The starting design is a 72-residue helical minibinder directed at an archaeal DUF4065 domain-containing protein.

Target sequence: MSDFGKVIACLKELGLKNLSIDNFQDKLVIQKVIYLLQLKGVKTGFSYDLYVRGPYSSDLTNELYPHKRELELLKTDTLLTQKELADVHEMKELFEPIKPSILEVAATYAYFAYVKHQDPITATKNVRRIKGFYPESQIAIGISRAKQFLFKPTEKELEEMKKEHEPLERASLQDMKDWS

Starting design: SIVRDIVDKIMSHPEYRSVLERYVRGRLTREQFLNFVAYVVDEEYPGLAKDKDLMPRIADEAVRELEREERR

In silico complex, binder last:
Amino acid sequence: MSDFGKVIACLKELGLKNLSIDNFQDKLVIQKVIYLLQLKGVKTGFSYDLYVRGPYSSDLTNELYPHKRELELLKTDTLLTQKELADVHEMKELFEPIKPSILEVAATYAYFAYVKHQDPITATKNVRRIKGFYPESQIAIGISRAKQFLFKPTEKELEEMKKEHEPLERASLQDMKDWS
Amino acid sequence: SIVRDIVDKIMSHPEYRSVLERYVRGRLTREQFLNFVAYVVDEEYPGLAKDKDLMPRIADEAVRELEREERR
């Protein structure tokens, strides 16, 4: 279930002022910021797919229009948790000053490397195929920022990831088989 | 027309025009430039960025427009 109030709360904490739904670059920034935050764990509930131009959520875009005034005022009653605030502040530090091209590159790299589990070389090649019209310096920066934001697990998270988590969901229902 | 609308947008927007200039000077591949054109089209005409015949038409017209402007 989508939570547009949380979207506004995230944008407010990022310090993004004067956003306009009539401006393509502003909509691009919103799309990519929310995508990266969702991957980090800030759940806003919007579905993303990869289109020719990187991760995009039509559901998020459709929510922008009926909430134009709230967006322009950065007004929401939604409160972020301390963890969500920390994630948003980390994004702010990594991506300031906000540049749409860098966010788009970062989101596209995150899709290939984080979501599709491609190795860094393959993910970088796919980013260049899609976004090679951006300057190479922006491509390099965007990839670096995505790596810093999404691919530095804490020591505790590494321990949890080692658990493999799904060891035995319903294997007993299917089992029986064996081994033979 | 959609072709003229998008070409006009590329020519009037400084960052988009810069991409066109890089393409004309050989600093982008055809595929990269067509992806850029599809990016611009998707903003104005959602869904049409998948039209495989439209992107080359726009790309070629944008190149012709830049060349006409530079001959003045």
């Amino acid at each position: 279930m989508s939570d547009f109030g949380k979207v506004i709360a995230c944008l407010k904490e990022l310090g993004l002022k004067n956003l306009s739904i009539d401006n393509f670059q502003d909509k691009l920034v919103i799309q990519k910021v929310i995508y990266l935050l969702q991957l980090k764990g800030v759940k806003t509930g919007f579905s993303y797919d990869l289109y020719v131009r990187g991760p995009y959520s039509s559901d998020l875009t459709n929510e922008l229009y009926p909430h134009k005034r709230e967006l322009e005022l950065l007004k929401t009653d939604t409160l972020l948790t301390q963890k969500e605030l920390a994630d948003v502040h980390e994004m702010k530090e990594l991506f300031e000053p906000i540049k749409p091209s860098i966010l788009e590159v970062a989101a596209t790299y995150a899709y290939f490397a984080y979501v599709k589990h491609q190795d860094p070389i393959t993910a970088t090649k796919n980013v260049r195929r899609i976004k090679g019209f951006y300057p190479e310096s922006q491509i390099a920066i965007g990839i670096s920022r995505a790596k810093q934001f999404l691919f530095k697990p804490t020591e505790k998270e590494l321990e949890e990831m080692k658990k493999e988590h799904e060891p035995l969901e319903r294997a007993s229902l299917q089992d029986m088989k064996d081994w033979s | 027309s959609i072709v003229r609308d998008i070409v006009d947008k590329i020519m009037s927007h400084p960052e988009y025009r810069s991409v066109l200039e890089r393409y004309v000077r050989g600093r982008l591949t055809r595929e990269q430039f067509l992806n850029f054109v599809a990016y611009v089209v998707d903003e104005e005409y959602p869904g049409l960025a998948k039209d495989k015949d439209l992107m080359p038409r726009i790309a070629d017209e944008a190149v012709r427009e830049l060349e006409r402007e530079e001959r003045r």

The binder sits mainly on its third helix. Its Glu31 rests on target Arg129, while Gln32 hydrogen-bonds to the backbone of target Arg128 and lies against Gly132. Binder Phe36 and Tyr39 meet target Phe133, Tyr39 also reaches target Arg53, and binder Glu43 touches target Phe24. From helix 2, binder Arg22 hydrogen-bonds to the backbone of target Phe133.

All structures here are computed models, and the binding outcomes are predictions drawn from them, not measurements. Every mutation is in the binder and is made on the current lead, the best design so far.

## Candidate 1

With Arg22→Phe, the binder is predicted to bind more weakly than the current lead. Phenylalanine cannot donate arginine's hydrogen bond to the backbone of target Phe133, a plausible cost, and the variant has no reliable pose.

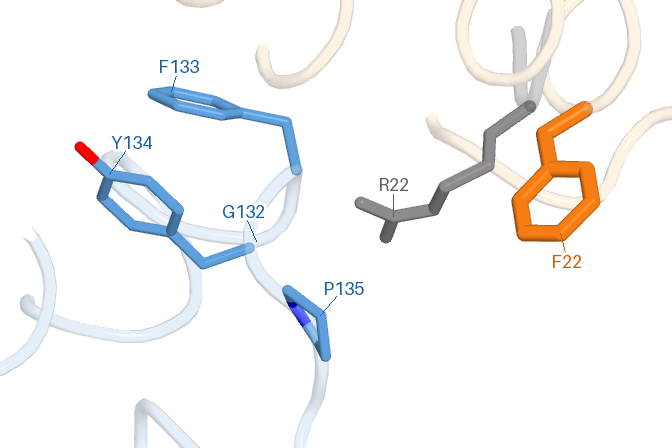
Arg22→Phe beside target Gly132 to Pro135, with the old side chain gray, the new one orange and target residues blue. Each close-up shows one of several predicted models, with close polar atoms joined by dashes; the description keeps to bonds found in a majority of the models.

## Candidate 2

Glu43→Lys improves predicted affinity over the current lead. Both side chains rest on target Phe24, but neighboring binder Asp42 now forms a salt bridge with target Arg53. Removing an adjacent negative charge may help that pair form. Lys43 is carried forward.

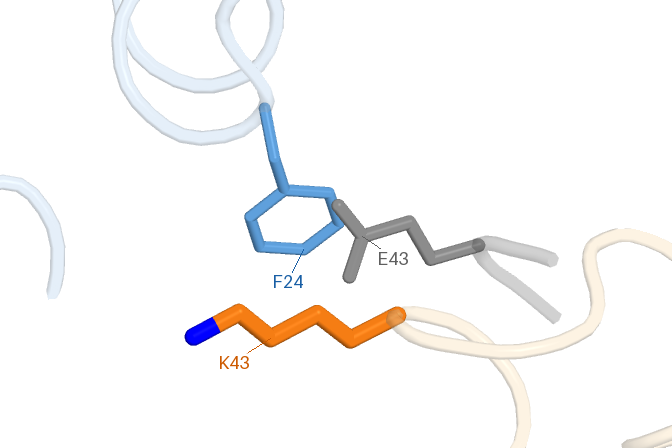
Glu43→Lys next to target Phe24.

## Candidate 3

Compared with the current lead, Glu31→Arg shows a large loss of predicted affinity. In the lead, this helix 3 glutamate forms a salt bridge with target Arg129. The mutation probably turns attraction into repulsion, and the model cannot place the binder with confidence.

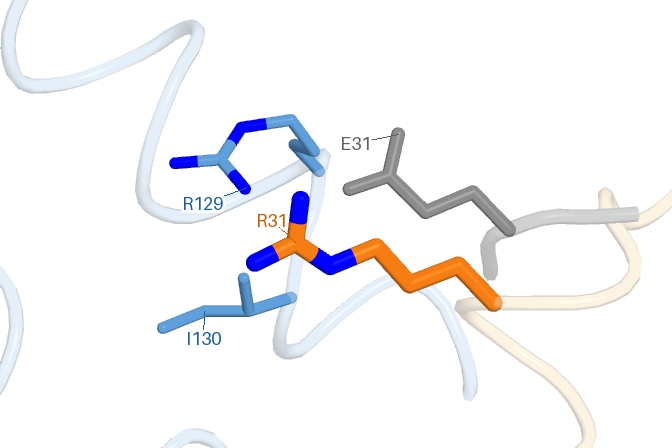
Glu31→Arg near target Arg129 and Ile130.

## Candidate 4

Val19→Gly underperforms the current lead in the prediction. The valine only grazes target Phe133, but glycine removes that nonpolar contact and may also loosen helix 2. The resulting pose is uncertain.

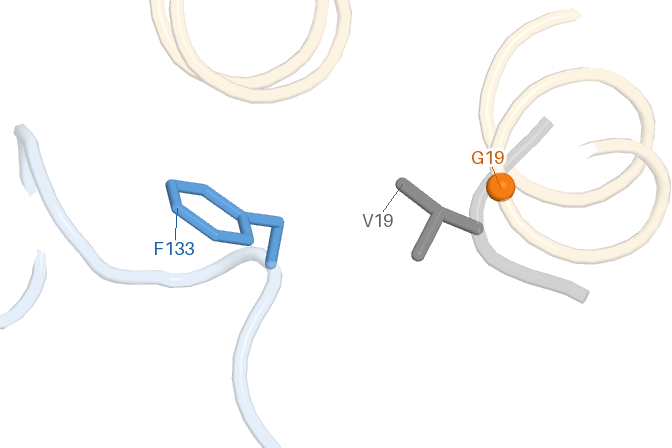
Val19→Gly beside target Phe133.

## Candidate 5

As long as it carries Arg22→Pro, the binder is expected to fall far below the current lead. The lead's arginine hydrogen-bonds to the backbone of target Gly132 and Phe133. Proline cannot do this and probably distorts helix 2 as well. No dependable pose emerges.

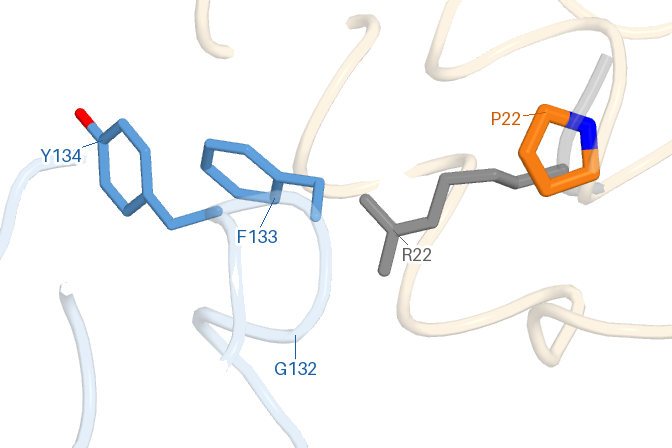
Arg22→Pro alongside target Gly132, Phe133 and Tyr134.

## Candidate 6

The binder with His13→Asn + Arg22→Asn is predicted to bind more weakly than the current lead. Its loop residue His13 has no stable target contact to lose, and asparagine may be too short to make Arg22's hydrogen bonds. With the pose unresolved and both changed together, neither can be singled out.

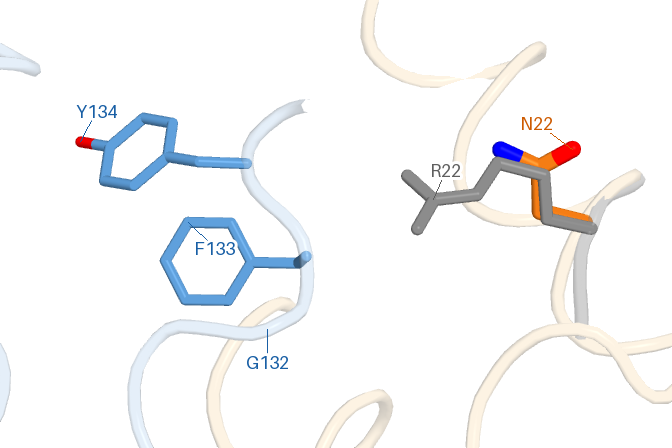
Arg22→Asn near target Gly132, Phe133 and Tyr134.

## Candidate 7

Leu28→Lys + Lys50→Phe brings a steep decline in predicted affinity. Both are loop positions: the lead's Leu28 brushes target Gly132 and Phe133, and its Lys50 lies on target Tyr51. A charge beside a nonpolar patch or a rigid ring replacing a flexible chain could each be costly, but no trustworthy pose distinguishes them.

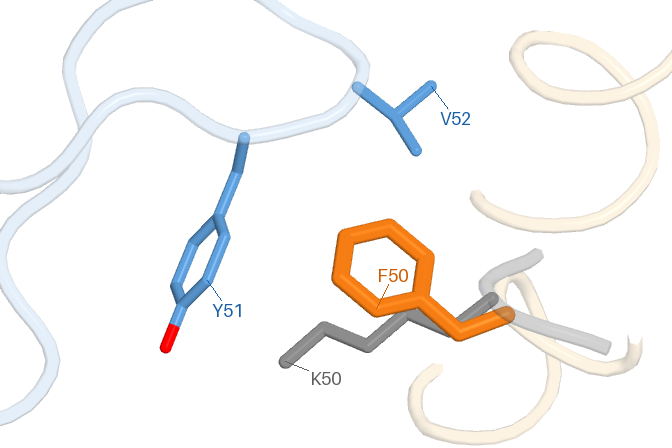
Lys50→Phe by target Tyr51 and Val52, with the variant laid onto the lead's pose.

## Candidate 8

Against the current lead, Phe36→Ile shows a large loss of modeled affinity and leaves the placement uncertain. The helix 3 phenylalanine packs against target Phe133. Isoleucine is also hydrophobic, so the loss suggests that the ring's shape and reach matter.

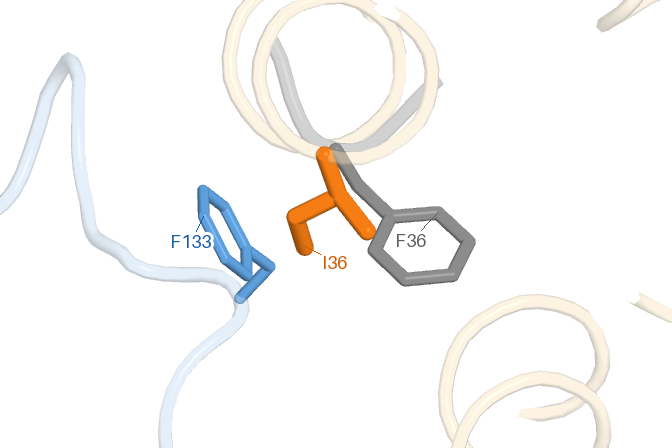
Phe36→Ile at target Phe133, with the variant overlaid on the lead's pose.

## Candidate 9

Asn35→Phe + Asp42→Glu roughly matches the current lead in predicted binding. Binder Asn35 hydrogen-bonds to the backbone of target Ile130 and touches Phe133, whereas Phe35 simply packs against Ile130. Binder Glu42 gives up the salt bridge with target Arg53, only skimming it, Phe24 and Val52. New packing may offset the lost polar bonds. Neither mutation is kept.

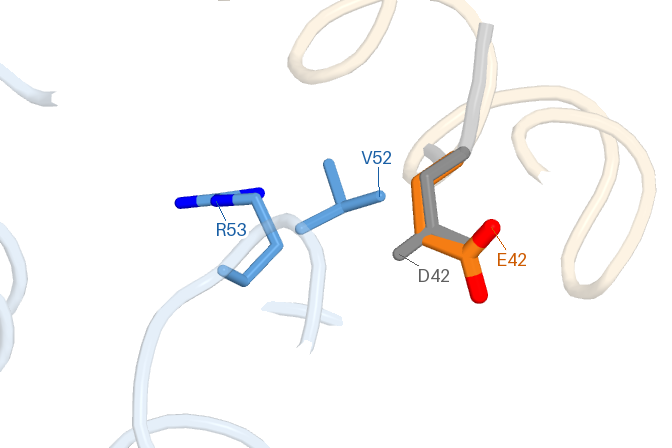
Asp42→Glu near target Val52 and Arg53.

## Candidate 10

With Asn35→Gly, the binder is expected to trail the current lead badly, and it finds no settled pose. Since the preceding candidate manages without the hydrogen bond to target Ile130, the likelier problems are lost side-chain packing and a more flexible helix 3.

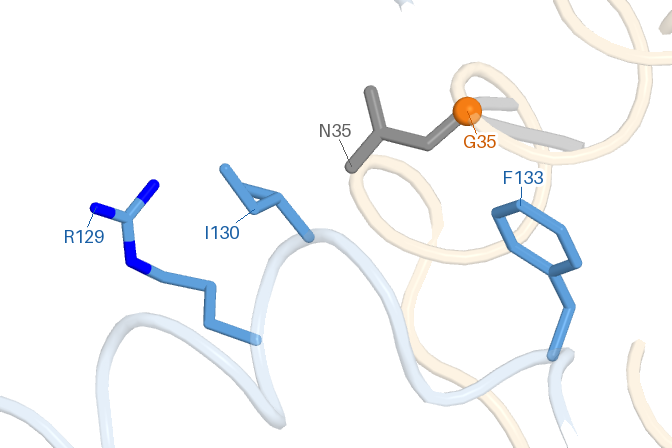
Asn35→Gly facing target Arg129, Ile130 and Phe133.

## Candidate 11

Gln32→His is predicted to bind far more weakly than the current lead. The glutamine hydrogen-bonds to the backbone of target Arg128 while lying against Arg129 and Gly132. A shorter, stiffer histidine may be unable to reproduce that fit, though the model offers no firm pose to check.

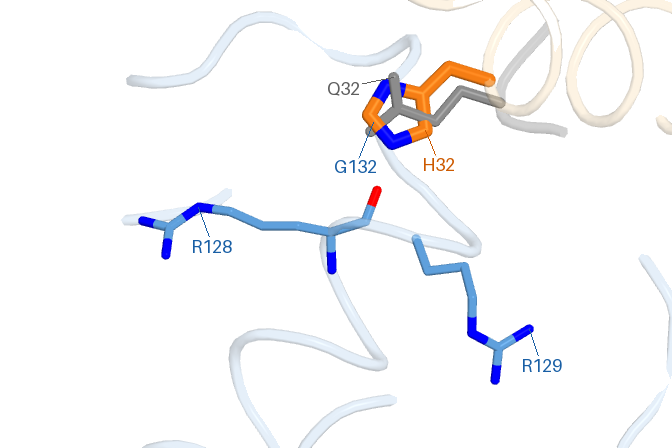
Gln32→His beside target Arg128, Arg129 and Gly132.

## Candidate 12

Phe36→Ile + Lys43→His gives a sharp drop in predicted affinity and no credible pose. The mutations alter the binder's contacts with target Phe133 and Phe24, respectively. Ile36 is already very costly alone, so this says little about His43 except that it provides no rescue.

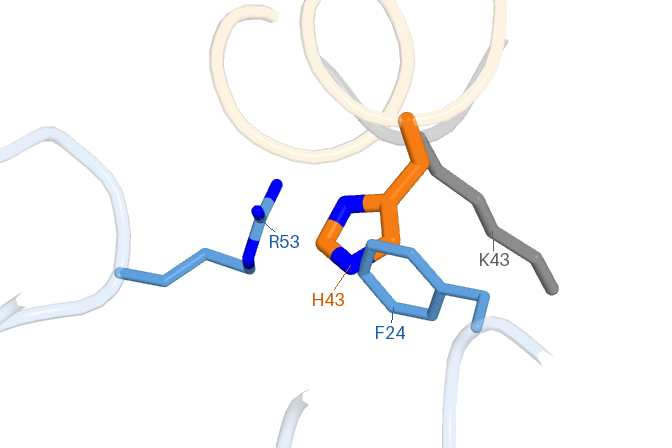
Lys43→His near target Phe24 and Arg53, with the variant superposed on the lead's pose.

## Candidate 13

Relative to the current lead, Asn35→Asp + Ala38→Tyr shows a large computed loss of affinity. Aspartate lacks the amide that can donate a hydrogen bond to the backbone of target Ile130, and adds a charge. Tyrosine may crowd target Val52, where the small alanine fits. The pose is unreliable, and either could be responsible.

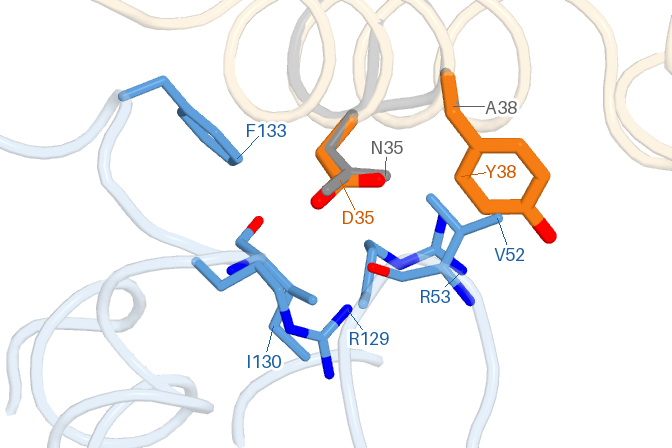
Asn35→Asp + Ala38→Tyr with target Val52, Arg53, Arg129, Ile130 and Phe133, the variant laid onto the lead's pose.

## Candidate 14

Gln32→Tyr falls far short of the current lead in predicted binding, with no well-defined pose. Like histidine, tyrosine puts a ring where glutamine reaches the backbone of target Arg128. The two results suggest that this spot prefers a slim, flexible hydrogen-bonding side chain.

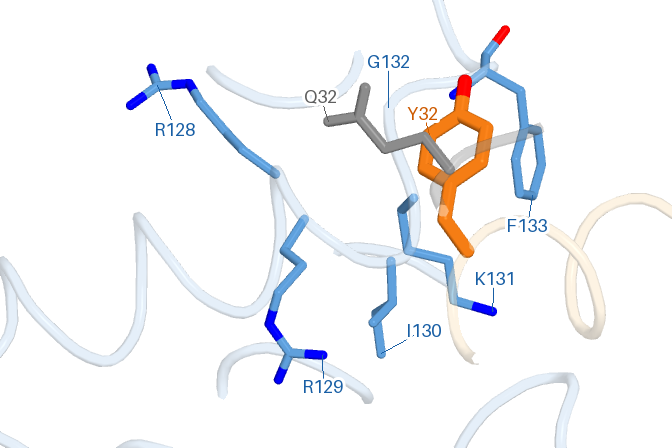
Gln32→Tyr along target Arg128 to Phe133.

## Candidate 15

Carrying Arg22→Asn + Tyr39→Trp, the binder is expected to outbind the current lead by a wide margin. Its Trp39 keeps tyrosine's packing on target Arg53 and Phe133 and extends it to Tyr134 and Trp179. It also hydrogen-bonds to target Glu104 and Tyr134 and, through its backbone, to Arg53.

Binder Asn22 makes no lasting target contact, so Arg22's hydrogen bonds are dispensable in this setting. Binder Asp42 also stops packing against target Arg53. The contacts point to the larger indole ring as the source of the gain, although it is not tested alone. Both mutations are carried forward.

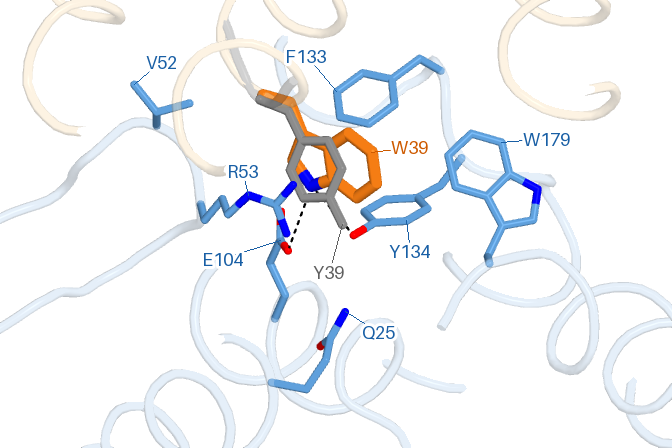
Tyr39→Trp among target residues including Arg53, Glu104, Phe133, Tyr134 and Trp179.

## Candidate 16

The binder with Glu15→Asn + Trp39→His is predicted to bind more weakly than the current lead. Its His39 still hydrogen-bonds to target Arg53, Glu104 and Tyr134 but no longer packs against Tyr134 or Trp179. Binder Val19 and Phe36 also lose target Trp179, and Asn15 gives up glutamate's contact with target Asp178. Hydrogen bonds seem unable to replace this packing, though the two mutations cannot be separated.

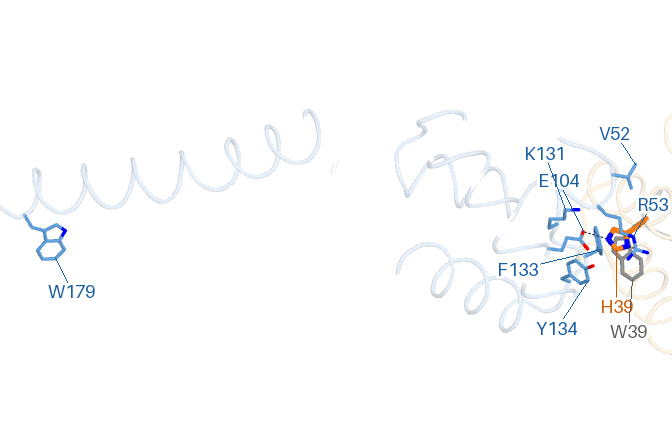
Trp39→His among target residues including Arg53, Glu104, Phe133, Tyr134 and Trp179.

## Candidate 17

Arg57→Glu improves predicted affinity over the current lead. This helix 4 position has no persistent target contact before or after, and binder Ala38 loses its packing on target Val52. The contacts do not explain the gain. Glu57 is carried forward.

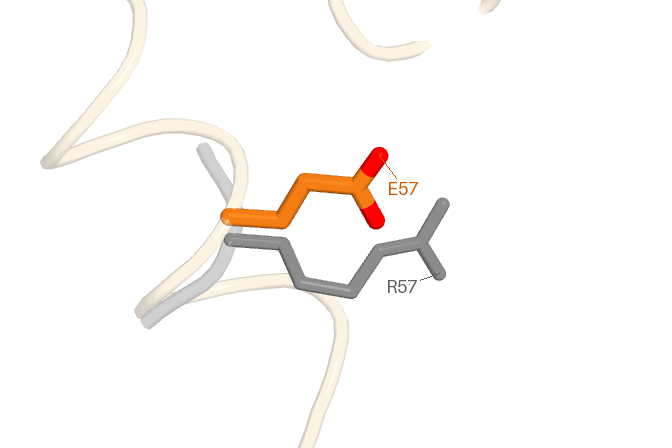
Arg57→Glu, with no target residue close enough to draw.

## Candidate 18

Compared with the current lead, Val19→Leu + Asp42→Glu shows a large loss of predicted affinity. The lead's Val19 packs against target Phe133 and Trp179, while its Asp42 rests on target Val52 and pairs with Arg53. Neither longer replacement holds a contact, the binder shifts, and its Leu28 leaves target Phe133. Glu42 is tolerated alongside Phe35 in an earlier lead, so crowding by Leu19 is a plausible but unproven cause.

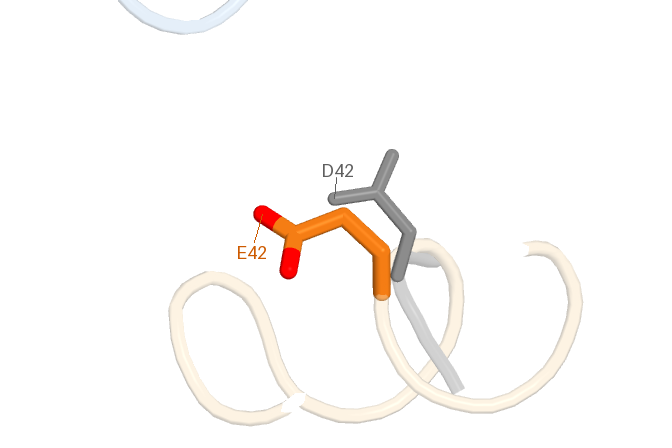
Asp42→Glu, with the old binder laid onto the new pose and no target residue close enough to draw.

## The resulting design

Candidate 17 is the best overall, carrying Arg22→Asn + Tyr39→Trp + Glu43→Lys + Arg57→Glu. It is predicted to bind far more strongly than the starting design, with a confidently modeled interface.

Final design: SIVRDIVDKIMSHPEYRSVLENYVRGRLTREQFLNFVAWVVDKEYPGLAKDKDLMPEIADEAVRELEREERR

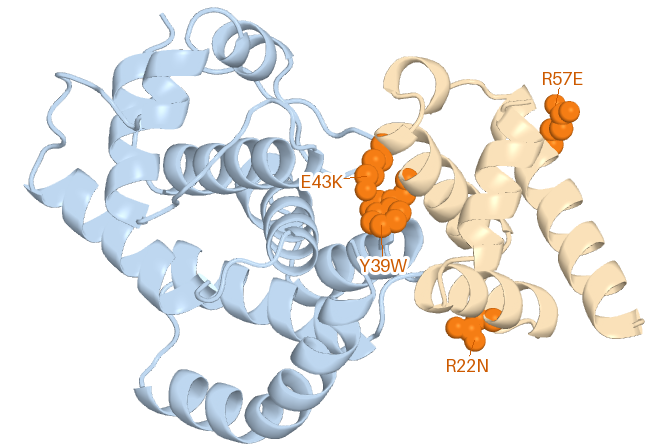
The whole final complex, target pale blue and binder pale orange, with side chains that differ from the start as orange spheres.

## What this target wants

The predictions favor an aromatic center on helix 3. Binder Phe36 covers target Phe133 and Trp179, and Trp39 combines broad packing there with hydrogen bonds to Glu104 and Tyr134. Binder Val19 and Leu28 border this patch with nonpolar side chains.

Around it, they favor acidic binder residues opposite the target's arginines: Glu31 for Arg129 and Asp42 for Arg53. Binder Gln32 and Asn35 supply amides to the target backbone, though position 35 also accepts phenylalanine when paired with Glu42. Lysine is preferred to glutamate at binder position 43, where it meets target Phe24 and finally hydrogen-bonds to the backbone of Ser180. Binder Ala49 and Lys50 cover the target's Tyr51–Val52 loop, and Glu57 is favored without direct contact.

The models argue against arginine at binder position 31, rings at 32, isoleucine at 36, glycine at 19 or 35, and proline at 22. Lengthening positions 19 and 42 together is also disfavored. Binder Glu15 remains an open question: it hydrogen-bonds to target Trp179 but sits near the like charges of Asp175 and Asp178, and it is never changed alone.